# Mutational analysis of a minibinder against a bacterial cyclic nucleotide-binding protein

The target was a bacterial cyclic nucleotide-binding protein.

Target sequence: MDNSEIYQALERSELFGCLDKKDLQKIAGLCREETFEPGQMIFCQGDTGDGLYIITEGQVALERTVDLATRKGTVVIGMLGKGRAFGCWSTLLGKPHSFLSSAICQKPTKALFFSGNEVRALMLSSAALGFCVLERLCFFLRDRIQSVYGAMERL

Starting binder sequence: DTFYIAIGEEDGESIEGLSDSEYMLRNPDKYADYLREYYAENDDGSDEEKERKTKRHLMEFLIAWLFR

Structure prediction before any mutation:
């Protein structure tokens, strides 16, 4: 993927799409392309991540293993397509977390990988960029909390 | 035995591109139904104990979704 194609993919992404042109170019300089085959596991439940992915092609399932006494199974947390972000987003906060799900490719998949430390360094060096990214993360978290609360009231 | 629970797969519809709101309208309810049926069939405890176990699993699911 050349730099122009990377820029366009980030412009369309849920995490970086609201950044202005100059900031998108800075973010584009930090990623590398990764390619995955169907069935390939990107990360495992319980592992600690060091960055994020933005899907440019394909489909990723986020899955959790569940152990009921007489039965084991899988619940799908999300099914993510082009433009969606996943991975260890708390690396942007300087303190990574353990994955609560595995990421498994459902189709031939291409993604842009970002080291969380490198994105965080850029956010610290550019206050406007850092604010925009953090604000986006806060909106994600707020919307997710509202959805969880709604589900809890219903169940 | 194993089980697999995903939004829309049993319905024959693609779940690619579902909004977070759409996911949360269906998948937690589907999982709750599965768990309650499982404990009704496989657990000798009181209704109160079964519901407690169900809610523990649902909470773990919701936390995982929140932090995905």
């Amino acid at each position: 993927m050349d730099n122009s194609e990377i820029y366009q993919a980030l412009e369309r992404s849920e995490l970086f799409g609201c950044l202005d042109k100059k900031d998108l170019q800075k973010i584009a300089g930090l990623c590398r392309e990764e390619t995955f085959e169907p069935g390939q596991m990107i990360f495992c439940q319980g592992d600690t991540g060091d960055g994020l992915y933005i899907i440019t092609e394909g489909q990723v399932a986020l899955e959790r293993t569940v152990d009921l006494a007489t039965r084991k199974g899988t619940v799908v947390i999300g099914m993510l397509g082009k433009g969606r972000a996943f991975g260890c987003w708390s690396t942007l906060l300087g303190k990574p977390h353990s994955f609560l799900s595995s990421a498994i490719c459902q189709k031939p998949t291409k993604a842009l990988f970002f080291s969380g430390n490198e994105v965080r360094a850029l956010m610290l060096s550019s206050a406007a960029l850092g604010f925009c990214v953090l604000e986006r993360l806060c909106f994600f978290l707020r919307d997710r909390i509202q959805s969880v609360y709604g589900a809890m009231e219903r169940l | 035995d194993t089980f697999y629970i995903a939004i829309g797969e049993e319905d024959g519809e693609s779940i690619e591109g579902l909004s977070d709101s759409e996911y949360m309208l269906r998948n937690p309810d589907k999982y709750a139904d599965y768990l309650r049926e499982y404990y009704a069939e496989n657990d000798d405890g009181s209704d109160e104990e079964k519901e407690r176990k169900t809610k523990r699993h649902l909470m773990e699911f919701l936390i995982a979704w929140l932090f995905r």

All structures and binding effects were computed rather than measured and, however plausible, remain predictions.

## 1. L35E

Leu35, in the binder's first helix, rested against target Leu68. Its mutation to glutamate was predicted to destabilize the complex, and the starting design remained the reference, the best design so far. Glu35 hardly reached Leu68, probably because a carboxylate is a poor partner for a hydrocarbon side chain.

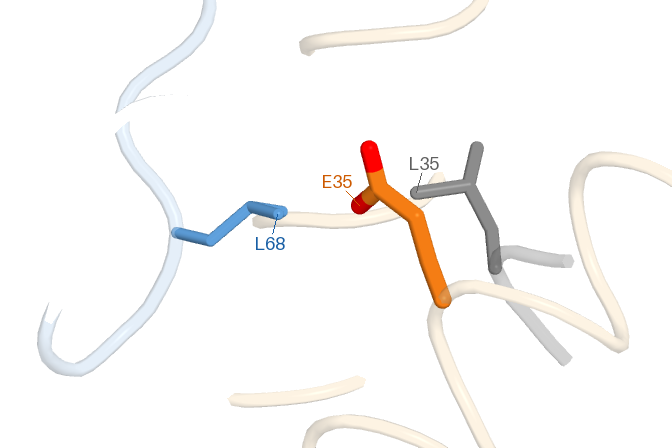
L35E beside target Leu68, with the old side chain in gray, the new one in orange and the target in blue. Only one of the repeated predictions is pictured each time, with dashes for its possible hydrogen bonds; some don't hold up in repeat predictions, and the text doesn't count them.

## 2. E16K and L66A

Binder loop residue Glu16 formed a salt bridge with target Lys107, while Leu66, in the second helix, touched target Leu141, Arg144 and Ile145. Together, E16K and L66A were predicted to be neutral and were not kept. The salt bridge and side-chain packing disappeared, but Ala66 retained a backbone hydrogen bond to Arg144. New contacts, including a salt bridge from binder Asp20 to Arg144, may have compensated.

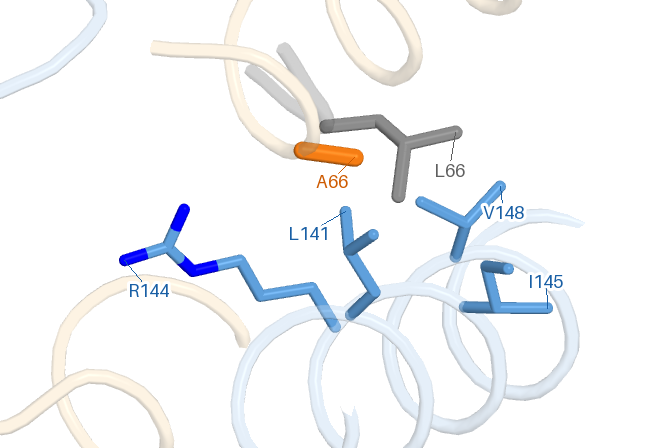
L66A with target Leu141, Arg144, Ile145 and Val148.

## 3. F3L and Y31F

Phe3, on the binder's strand, lay against target Val66, Leu68, Arg71, Lys72 and Gly73; Tyr31, in the first helix, met target Val75. The double mutant was inferior to the reference by the score. Leu3 kept the backbone hydrogen bonds but packed only against Arg71, whereas Phe31 still met Val75. Losing the broad ring at position 3 seemed the likelier cause, although neither mutation was tested alone.

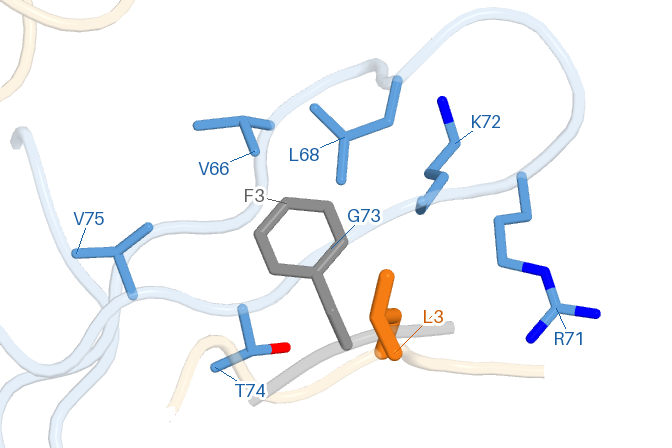
F3L with target Val66, Leu68 and Arg71 to Val75.

## 4. T2E and W65Y

Binder strand residue Thr2 grazed target Arg71 and Lys72, and Trp65, in the second helix, contacted target Ile77, Arg144, Ser147 and Val148. Combining T2E with W65Y gave a predicted gain, and this design became the reference. Glu2 remained peripheral, Tyr65 kept all of these partners except Ile77, and binder Tyr31 reached target Val66. The contacts neither explained the gain nor singled out one mutation.

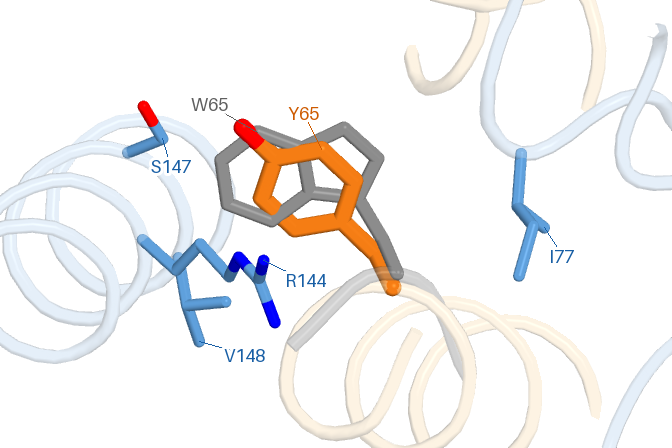
W65Y with target Ile77, Arg144, Ser147 and Val148.

## 5. I5P

Binder Ile5 paired its strand backbone with target Thr74 and Val76 and touched Val75. With proline there, the modelled interaction was about as strong, and the reference stood. Pro5, which lacks an amide hydrogen to donate, made no lasting target contact. The binder shifted, and fresh packing by its Ser19 and Asp20 may have offset the loss.

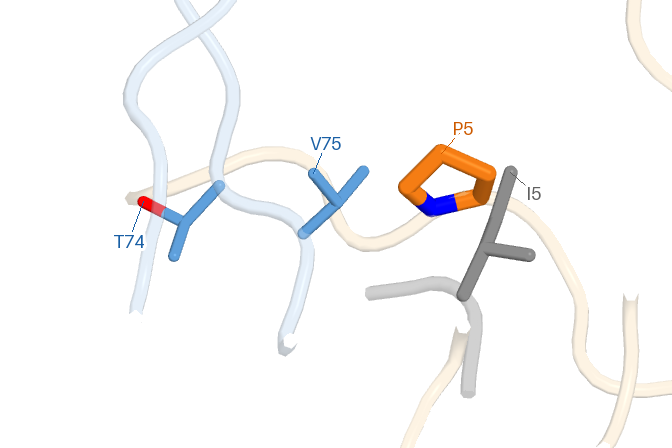
I5P near target Thr74 and Val75, with the old binder superimposed on the new pose.

## 6. R68K

The binder's terminal Arg68 touched target Leu62, lay near the like charges of target Arg84 and Arg144, and hydrogen-bonded through its backbone to Trp89 and Arg144. R68K was expected neither to help nor to hurt and was set aside. Lysine reproduced these contacts, consistent with its similar charge and flexibility.

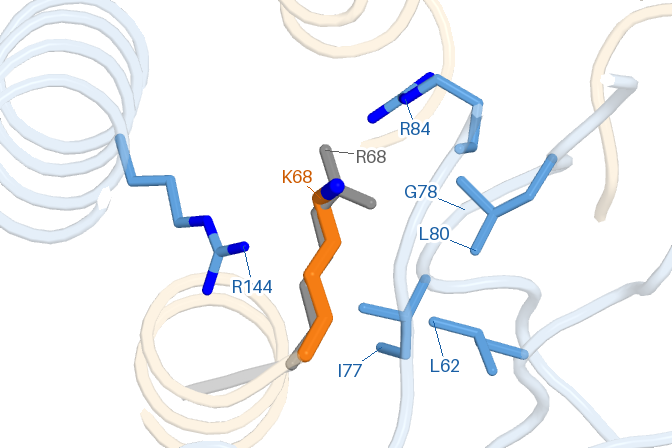
R68K with target Leu62, Arg84, Arg144 and their neighbours.

## 7. P28F

Pro28, in the binder's first helix, touched only target Ala151. P28F was predicted to stabilize the complex greatly and entered the reference. Phe28 extended across target Ala151, Arg154 and Leu155, while binder Ser21 gained a hydrogen bond to target Ser147. The ring probably buried more of this helical surface, including the aliphatic part of the arginine, although removing proline may also have let the binder's helix adjust.

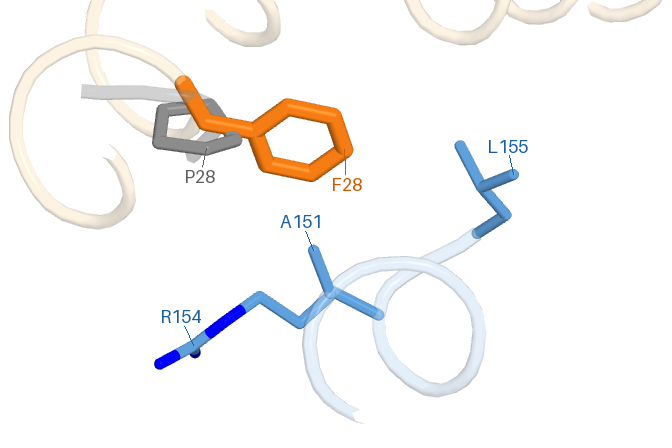
P28F with target Ala151, Arg154 and Leu155.

## 8. A64R

Ala64, in the binder's second helix, sat against target Arg64 and Leu100. The modelled interaction became weaker with A64R, which was discarded. The new arginine kept both contacts but placed its positive charge beside that of target Arg64, suggesting repulsion at a closely packed site.

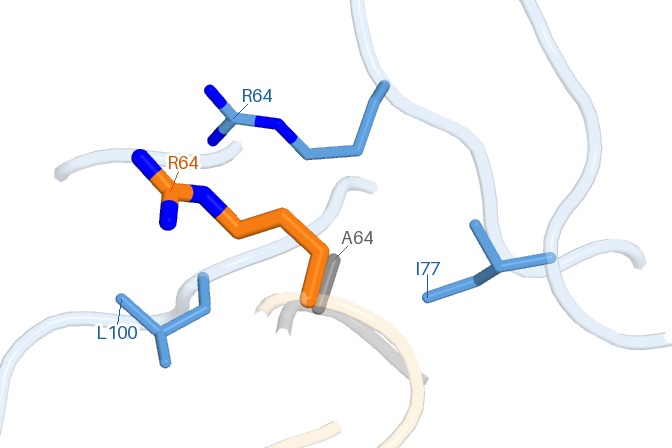
A64R with target Arg64, Ile77 and Leu100.

## 9. L62F and L66M

In the same helix, binder Leu62 contacted target Val148 and Ala151, and binder Leu66 contacted target Arg144 and Ile145. L62F with L66M left predicted stability essentially unchanged, so neither was retained. Phe62 additionally reached target Leu155 and Met66 reached Val148, but hydrogen bonds lost elsewhere may have cancelled any benefit.

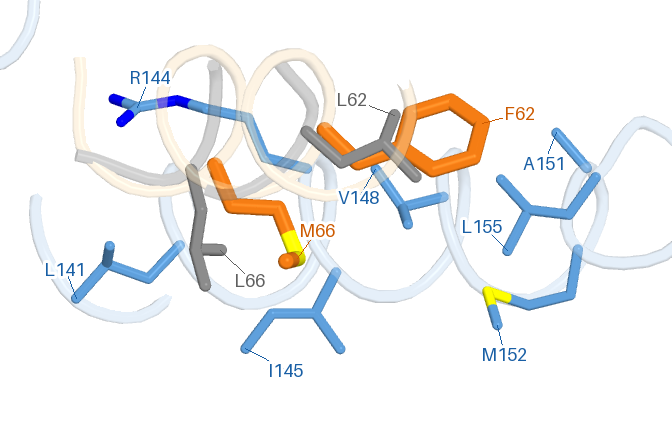
L62F and L66M along the target surface including Ile145, Val148, Ala151 and Leu155.

## 10. K55Y

Lys55, also in the second helix, leaned on target Leu155. K55Y was level with the reference by the score and was not adopted. Tyrosine kept the contact while binder Leu58 and Met59 lost theirs with Leu155, so the ring apparently just redistributed the packing.

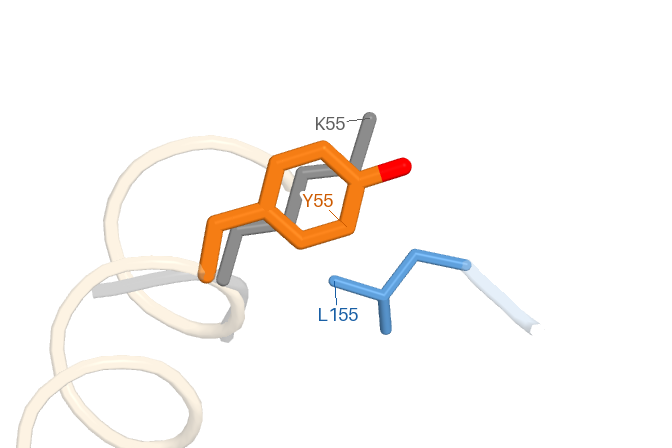
K55Y beside target Leu155.

## 11. Y65L

In the reference, binder Tyr65 now packed only against target Arg144. Replacing it with leucine brought neither a predicted gain nor a loss, and tyrosine stayed. Leu65 met target Val148 instead, suggesting that this position did not require an aromatic ring.

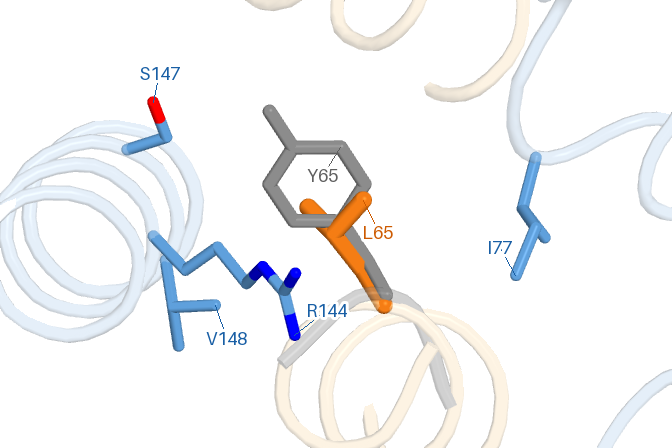
Y65L with target Ile77, Arg144, Ser147 and Val148.

## 12. E60R

Glu60, in the binder's second helix, formed a salt bridge with target Arg64. The charge reversal E60R had little predicted effect and was not carried forward. Arg60 made only marginal contact with that arginine, perhaps having more freedom to avoid its charge than a side chain at binder position 64.

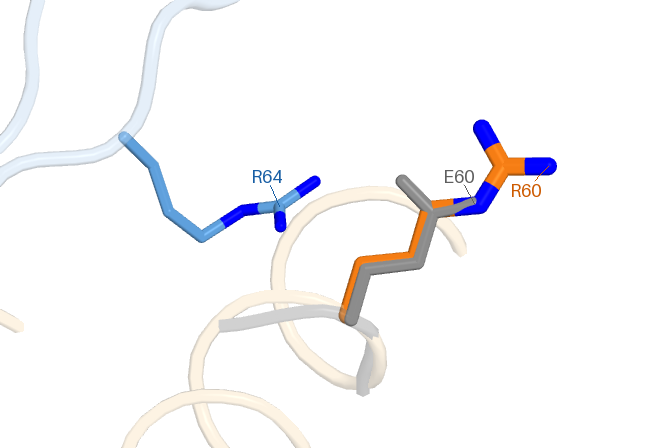
E60R beside target Arg64.

## 13. M59W

The neighbouring binder residue, Met59, lay against target Met152 and Leu155. With M59W the modelled interaction held steady, as did the reference. Trp59 contacted only Met152, so its extra bulk seemed to find no useful surface.

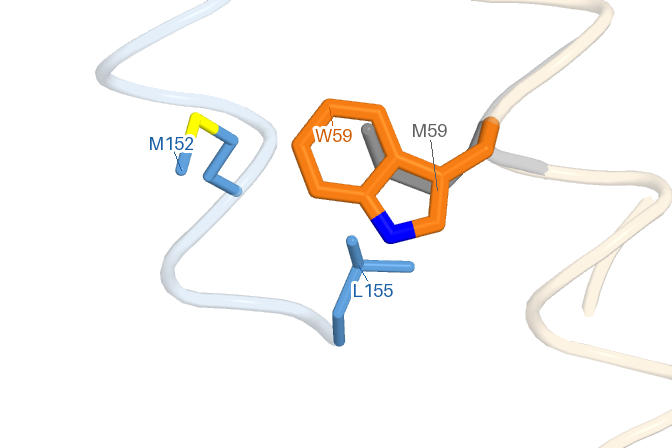
M59W with target Met152 and Leu155.

## 14. K55R and E60Q

This trial altered binder Lys55, which touched target Leu155, and Glu60, the partner of target Arg64. The pair was expected to make little difference and was dropped. Arg55 preserved the packing, while neutral Gln60 lost the salt bridge, again suggesting that this ion pair contributed little.

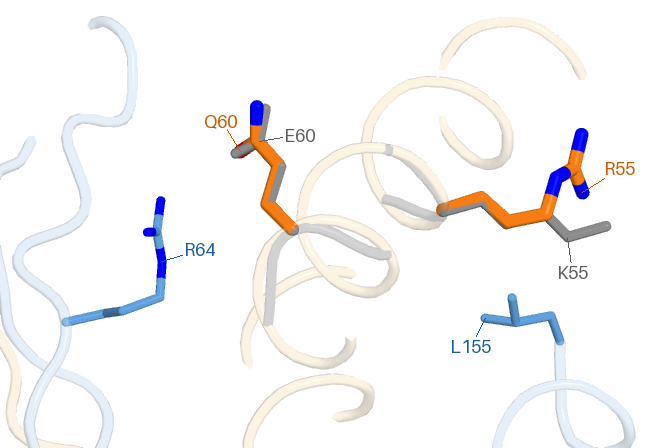
K55R and E60Q with target Leu155 and Arg64.

## 15. E2D and N42S

Binder Glu2 only brushed target Arg71 and Lys72, as first-helix Asn42 did target Thr70 and Arg71. Shortening both gave a design comparable by the score, which did not replace the reference. Ser42 had no persistent contact; Asp2 packed against Arg71 and hydrogen-bonded to the Lys72 backbone. Binder Phe3 lost its own bond to Lys72, so one interaction was probably traded for another.

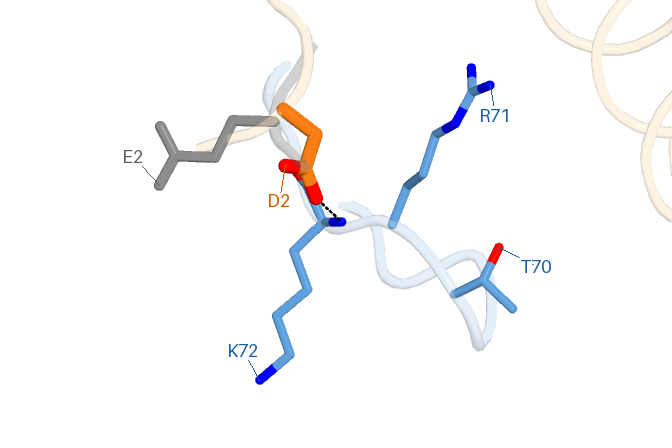
E2D with target Thr70, Arg71 and Lys72.

## 16. E2D and Y65R

E2D, at the interface edge, was next combined with mutation of binder Tyr65, which rested on target Arg144. Predicted stability hardly moved, and neither change was kept. The exchange at target Lys72 recurred, while Arg65 touched target Val148 and hydrogen-bonded to the Ile77 backbone. Its long aliphatic stem and polar tip may explain why it was tolerated.

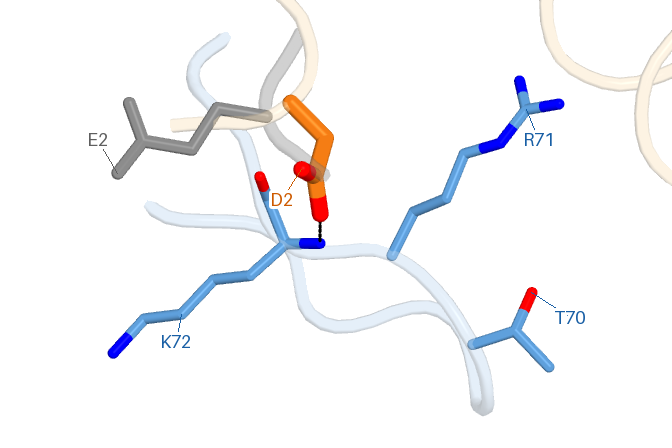
E2D beside the target segment Thr70 to Lys72.

## 17. Y4Q and I5F

Binder Tyr4 hydrogen-bonded to target Glu63 and touched Thr74 and Val76; binder Ile5 paired with that strand and met target Val75. Y4Q with I5F produced no clear predicted change, leaving the reference in place. Gln4 now bonded to target Lys72, and Phe5 occupied the site at target Val66, Leu68 and Arg71 vacated by binder Phe3. The strand had apparently slipped by two residues, preserving an aromatic ring there.

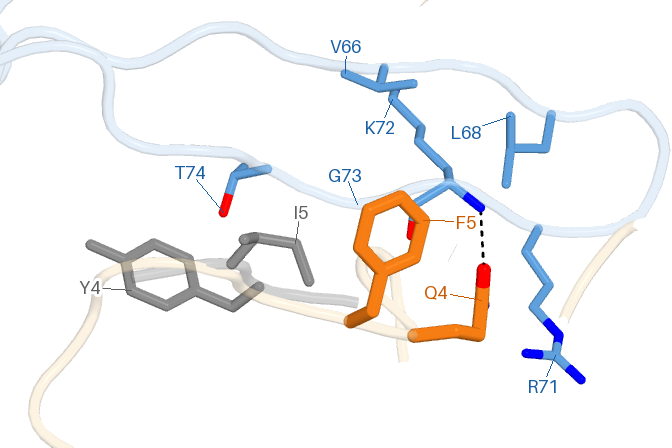
Y4Q and I5F with target Val66, Leu68 and Arg71 to Thr74, the old binder overlaid on the new pose.

## 18. A6G and D20E

Binder loop residue Ala6 touched target Val76, and first-helix Asp20 formed a salt bridge with target Arg84. A6G and D20E were jointly neutral by the score and were not retained. Gly6 scarcely reached Val76, but Glu20 kept the bridge, suggesting that either acid could span the gap.

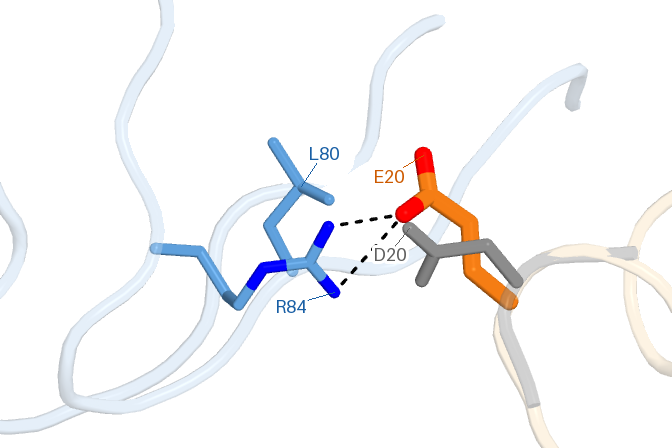
D20E with target Leu80 and Arg84.

## The final design and the target's preferences

The best design carried T2E, W65Y and P28F. It was far superior to the start by the score, and its interface was predicted with confidence.

Final binder sequence: DEFYIAIGEEDGESIEGLSDSEYMLRNFDKYADYLREYYAENDDGSDEEKERKTKRHLMEFLIAYLFR

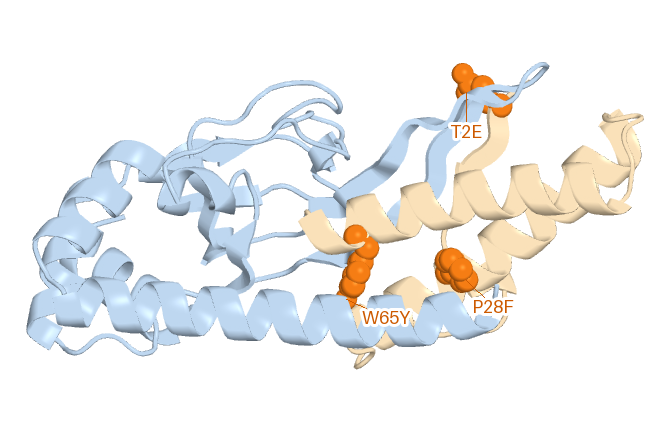
The final complex, with the target in pale blue, the binder in pale orange and the mutated side chains as orange spheres.

The predictions favored a binder that paired a strand with target Lys72 to Val76 and covered the target's C-terminal helix with nonpolar side chains. The clearest preference was for phenylalanine at binder position 28, against target Ala151, Arg154 and Leu155. Around target Leu68, the models favored a hydrophobic residue at position 35 and probably an aromatic ring from the strand, normally Phe3. Small, uncharged alanine suited position 64. Glu2 and Tyr65 were favored as a pair, although both positions accepted alternatives.

Extra bulk at binder positions 55, 59 and 62 offered no predicted advantage, and the Glu60 salt bridge appeared dispensable. The changes to avoid, according to the predictions, were an acid at position 35, arginine at position 64 and, less certainly, loss of the ring at position 3.